# Nanobody mutations against an archaeal PRC-barrel protein

A tyrosine on a β-strand marks this site on the target, a PRC-barrel domain-containing protein from Archaea. It offers a binder both an aromatic ring to pack against and a hydroxyl for hydrogen bonding.

Target sequence: MTTIESKALLTRNVVSDRGTVIGKLVDLSLETRSGKITMLVVKPSNEVDVRLFKTNDFGEIYIPFNAVKAIKDVIIVNETGLPRA

Starting nanobody (VHH): DVQLVESGGGLVQPGGSLRLSCAASGFVSNILTLGWFRQAPGKEREFIGAIGLVSGKTYYAVSEKGRFTISRDNSKNTLYLQMNSLRPEDTAVYYCAAERVSDSGSPPSENYAYWGQGTLVTVSS

Predicted complex (target, then binder):
Amino acid sequence: MTTIESKALLTRNVVSDRGTVIGKLVDLSLETRSGKITMLVVKPSNEVDVRLFKTNDFGEIYIPFNAVKAIKDVIIVNETGLPRA
Amino acid sequence: DVQLVESGGGLVQPGGSLRLSCAASGFVSNILTLGWFRQAPGKEREFIGAIGLVSGKTYYAVSEKGRFTISRDNSKNTLYLQMNSLRPEDTAVYYCAAERVSDSGSPPSENYAYWGQGTLVTVSS
Repeated sequence: MTTIESKALLTRNVVSDRGTVIGKLVDLSLETRSGKITMLVVKPSNEVDVRLFKTNDFGEIYIPFNAVKAIKDVIIVNETGLPRA
Repeated sequence: DVQLVESGGGLVQPGGSLRLSCAASGFVSNILTLGWFRQAPGKEREFIGAIGLVSGKTYYAVSEKGRFTISRDNSKNTLYLQMNSLRPEDTAVYYCAAERVSDSGSPPSENYAYWGQGTLVTVSS
């Protein structure tokens, strides 16, 4: 996925495979040579206890891309692959 | 590797303005943000703010009071820090840094793996 295609994912909802609405995608990191997505930055929803996740100082959740199960109208992540605090 | 080179530092009078530049070059993986830090004499390095490479979203330290603006020129691979209403306590060495998300850590400063050499800003009459 290229940088242009990656920006198209911004603002999509992120949900878990167990039905939790995690939040909205606000940023990504890339490997610059390949354009592969490596990390998601997610603004958490009210359903999420952010203390259970790796976060930045601004309260945004980091989710490694290898936790992503599917990308459709929403981004579906595997809860067992999420980093724990 | 990424190379970061700051420029634009110098002597400025209180109330003045200054724009710092950071030229970024090289290839990096897993970079999320480019950021600005500063270190005043005898003090610890202080986070100012950062900008997301994909989103263009800006982040500012909680202590930031809106006098500084971060922007980026993608066509030139250049990060900017616009500093207005400068005060003597803004005197410091200013650093450009790149955040690598693969590093574990809570504070932004612990995630920043690549640093420039710094540029000195002196605010004095």

Numbering runs sequentially along each chain, not by an antibody scheme. The tyrosine is target Y62, initially hydrogen-bonded to binder E99 in CDR3, the third binding loop. All structures and binding effects here are predicted by computation rather than measured in a laboratory. Each round mutates the parent sequence, the best nanobody so far.

## Round 1: S55K

S55K, in CDR2, is predicted to diminish binding. Serine packs against target D27 and hydrogen-bonds to it through both backbone and side chain. Lysine might seem a natural partner for aspartate, but this variant cannot be placed reliably on the target.

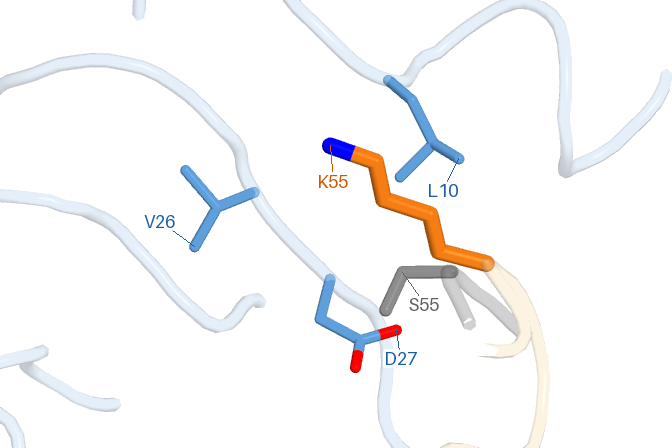
S55K near target L10, V26 and D27, with the old side chain gray, the new one orange and target residues blue. The close-ups each come from a single predicted structure, whose polar contacts are dashed; a bond that most other predictions lack is treated as absent in the text.

## Round 2: S55D

S55D is also computed to be unfavorable, and its placement is again uncertain. Since both charges fare worse, a small, neutral hydroxyl probably suits target D27 better. Serine stays.

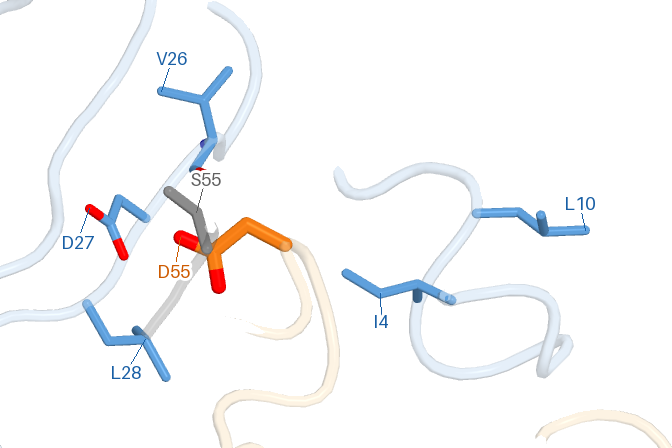
S55D near target V26, D27 and L28.

## Round 3: S29T

S29T, in CDR1, leaves predicted binding about the same. Both side chains rest against target E31, so the added methyl apparently contributes little. The parent sequence is unchanged.

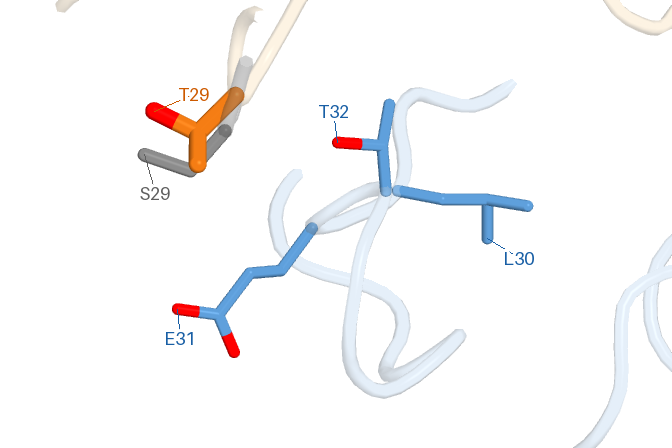
S29T beside target L30, E31 and T32.

## Round 4: P107N

The CDR3 mutation P107N is computed to be roughly neutral and is not kept. Proline and asparagine each only graze target D57, suggesting little is at stake in this arrangement.

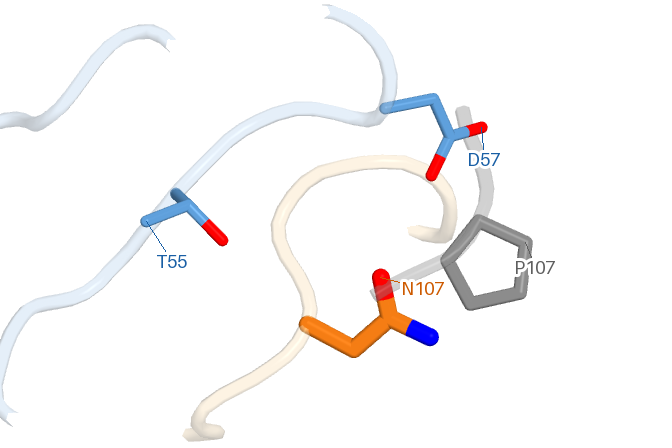
P107N overlaid near target T55 and D57.

## Round 5: S106Y

S106Y, also in CDR3, is predicted to boost binding and joins the parent sequence. Serine scarcely reaches target D57, whereas tyrosine packs against target K54 and P83. Its broad ring plausibly suits the hydrocarbon portions of lysine and proline. Binder P107 also settles against target Y62.

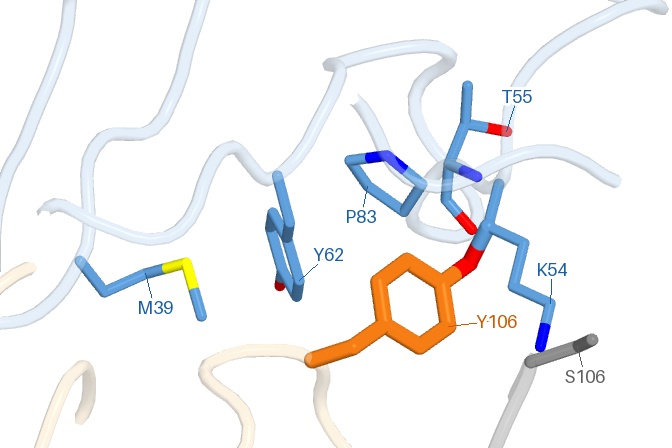
S106Y overlaid near target K54, Y62 and P83.

## Round 6: F27T

F27T, in CDR1, is computed to be favorable and is carried forward alongside S106Y. Either residue merely brushes target T32, so these contacts do not explain the gain.

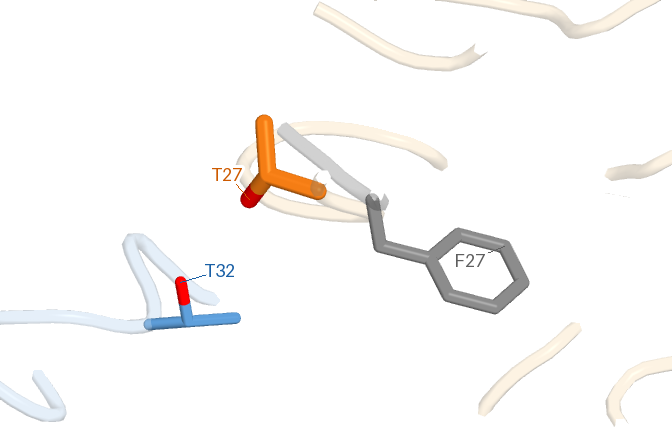
F27T beside target T32.

## Round 7: P107G

P107G is predicted to diminish binding greatly, so proline stays. Unlike in round 4, it now packs against target M39, K54 and Y62. Glycine holds no lasting contact, and the nanobody shifts. Lost packing and a more flexible loop may both contribute.

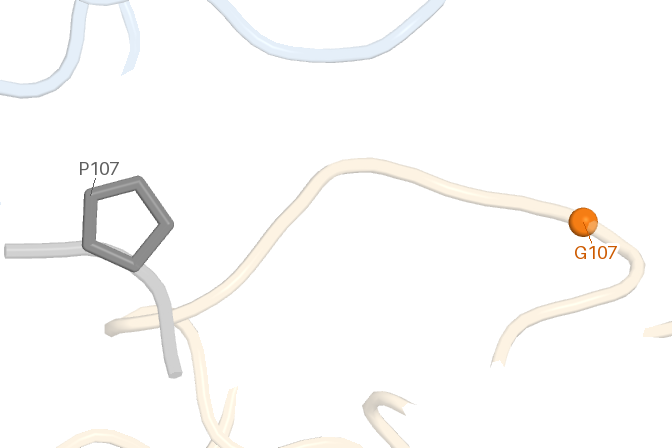
P107G overlaid, with no target residue near enough to draw.

## Round 8: V54Q

In CDR2, V54Q is computed to be strongly unfavorable and is dropped. Valine lies against target K7 and L28; glutamine keeps the leucine contact but trades K7 for target L30. Placing a polar amide beside two leucines probably costs more than it returns.

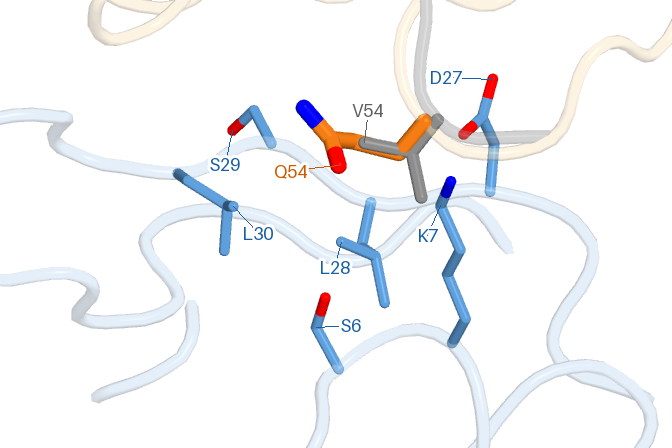
V54Q among target K7, L28 and L30.

## Round 9: E110S

A predicted boost in binding brings E110S into the parent sequence. This CDR3 glutamate has no persistent partner on the target, while serine sits against target Y62. Binder D103, Y106 and P108 gain packing with target P64, L82 and M39, respectively, although binder L32 leaves target S29. The smaller, uncharged residue may let CDR3 settle closer.

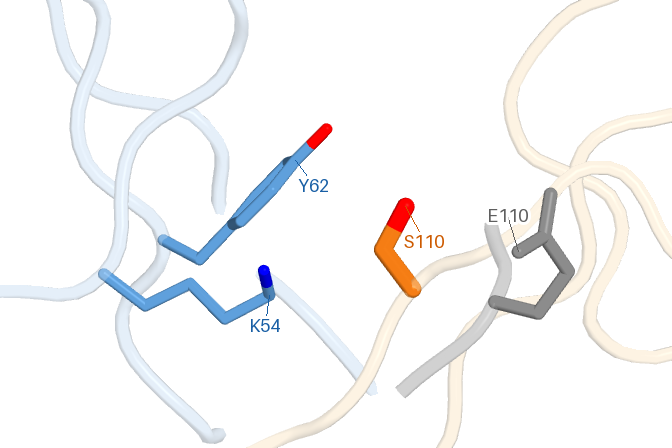
E110S overlaid near target K54 and Y62.

## Round 10: Y59A

Y59A, in CDR2, is predicted to diminish binding sharply and is discarded. Tyrosine packs against target F58 and E60 and hydrogen-bonds to the latter. Alanine, with neither ring nor hydroxyl, loses these contacts, and the binder moves.

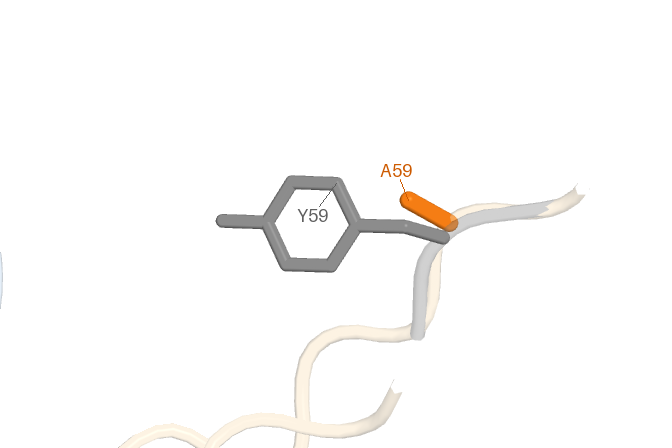
Y59A overlaid, with no target residue close enough to show.

## Round 11: N30T

N30T is computed to be highly unfavorable, so CDR1 keeps its asparagine. That residue makes a backbone-to-backbone hydrogen bond with target L30 and a side-chain bond to target T38. Threonine keeps neither in a shifted complex, perhaps because it is shorter and branches next to the backbone.

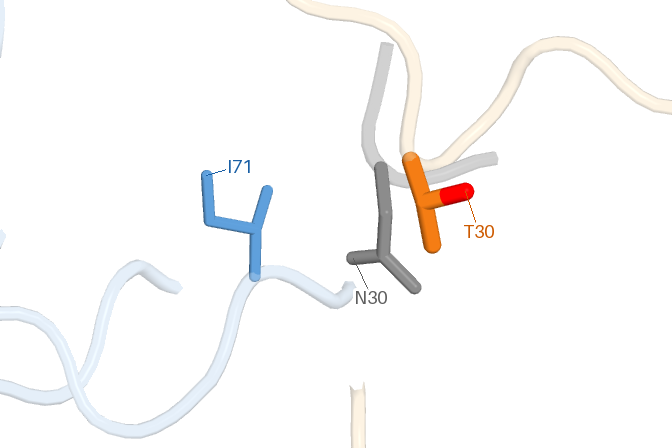
N30T overlaid near target I71.

## Round 12: Y59L

Predicted binding diminishes greatly with Y59L, and tyrosine stays. The nanobody sits differently, with leucine against target L30 and T32 instead of F58 and E60. Together with Y59A, this suggests that an aliphatic side chain cannot replace the ring and hydroxyl.

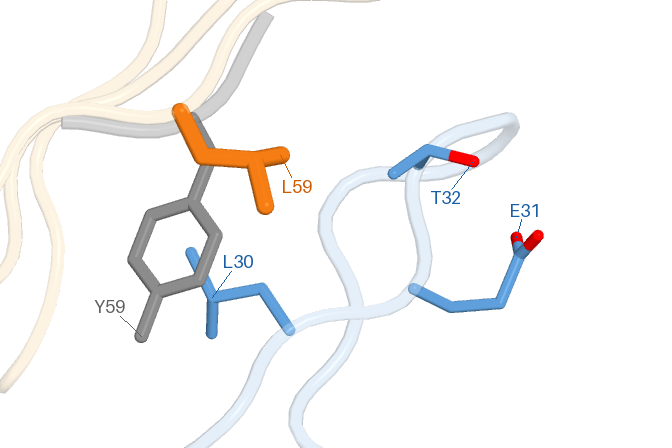
Y59L overlaid near target L30, E31 and T32.

## Round 13: D103I

D103I, in CDR3, is computed to be strongly unfavorable and is set aside. Aspartate packs against target P64, and isoleucine adds target M39 and Y62. However, the binder shifts, and its T27 and S29 lose their hydrogen bonds to target T32, which bonds instead to the backbone of binder G26 and V28. The rearrangement may outweigh the extra local packing.

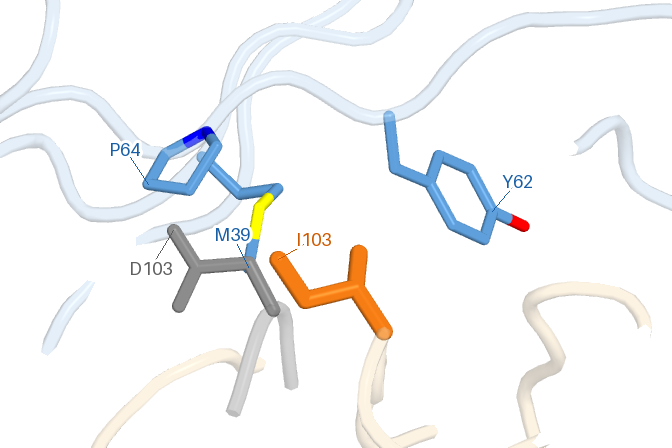
D103I overlaid near target M39, Y62 and P64.

## Round 14: V101W

V101W is predicted to diminish binding markedly, so CDR3 retains valine. Both residues contact target M39, but with tryptophan, binder V28 replaces T27 and S29 against target T32. The bulky ring finds no new partner and may disturb the fit elsewhere.

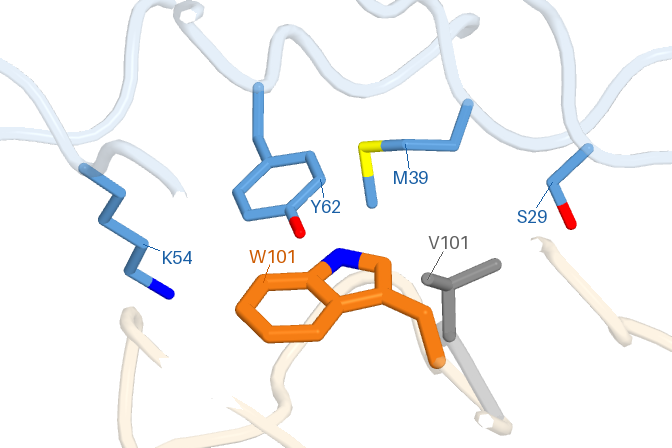
V101W near target M39, K54 and Y62.

## Round 15: I31Q

The CDR1 mutation I31Q is computed to be very unfavorable and is not adopted. Isoleucine hardly meets target S29, whereas glutamine forms a backbone-to-backbone hydrogen bond with target L30. Meanwhile, binder T27 and S29 lose their bonds to target T32. Isoleucine may matter mainly for shaping the loop.

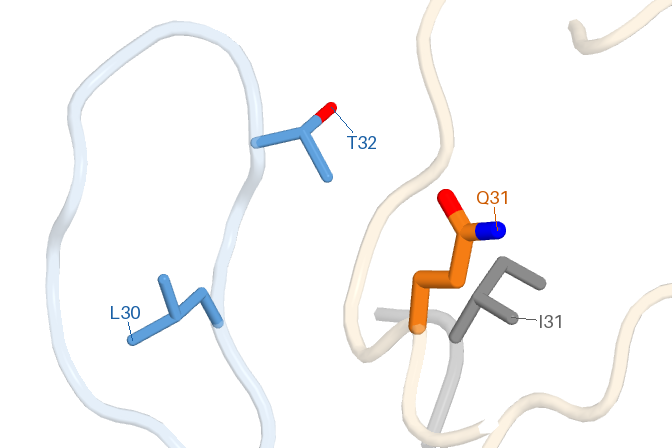
I31Q beside target L30 and T32.

## Round 16: L32H

L32H, in CDR1, is predicted to diminish binding substantially, leaving the parent sequence unchanged. Leucine nestles among target D27, L28, V41 and Y62. Histidine adds hydrogen bonds to target D27 and Y62 but loses target L28, and the binder shifts. This partly hydrophobic patch seems to prefer a nonpolar occupant.

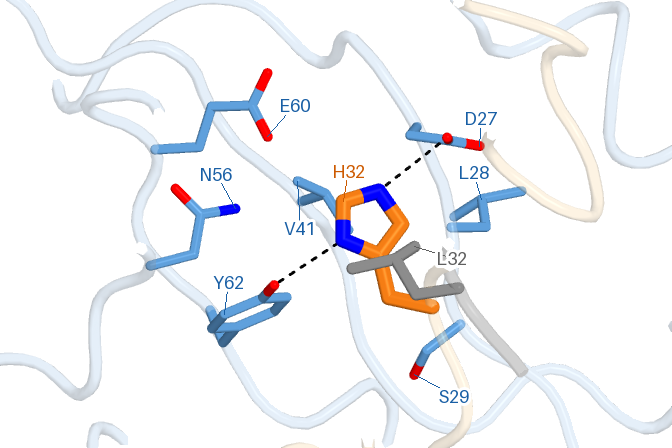
L32H among target D27, L28, V41 and Y62.

## The design with F27T, S106Y and E110S

The best design overall carries F27T, S106Y and E110S. It is computed to be far more favorable than the start, and its interface is predicted with confidence.

Final sequence: DVQLVESGGGLVQPGGSLRLSCAASGTVSNILTLGWFRQAPGKEREFIGAIGLVSGKTYYAVSEKGRFTISRDNSKNTLYLQMNSLRPEDTAVYYCAAERVSDSGYPPSSNYAYWGQGTLVTVSS

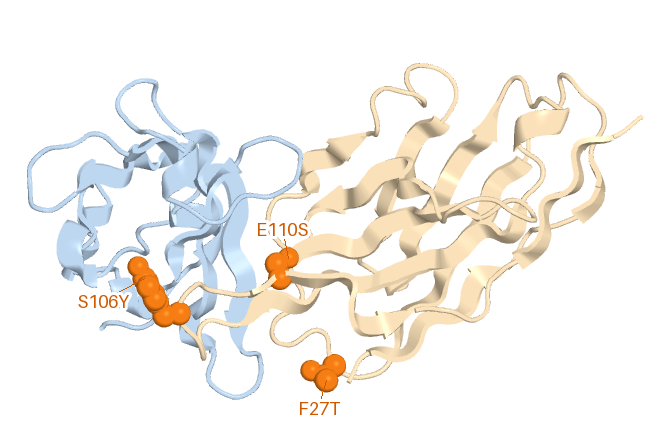
The whole final complex, with the target pale blue, the binder pale orange and the mutated side chains as orange spheres.

## What this target wants from a binder

In CDR1, the predictions favor compact polar residues for hydrogen bonding: binder T27 and S29 to target T32, and binder N30 to target L30 and T38. Beside them, nonpolar I31 and L32 are preferred in the binder, the latter packing against target V41 and Y62.

In CDR2, they favor a small hydrophobic V54 against target K7 and L28, a neutral S55 at target D27, and the ring and hydroxyl of Y59 at target F58 and E60. Binder K57 forms a salt bridge with target E60, framework F47 meets target F58, and binder E99 bonds to target Y62, though no round tests these positions.

In CDR3, they favor aromatic Y106 against target L82 and P83, small S110 against target Y62, and compact V101 against target M39. Binder D103 and P108 cover target P64.

The predictions argue against charge at binder position 55, polar replacements at 31, 32 and 54, threonine at 30, loss of tyrosine at 59, tryptophan at 101, isoleucine at 103 and glycine at 107. An added contact can accompany weaker predicted binding, so judge each mutation across the whole interface.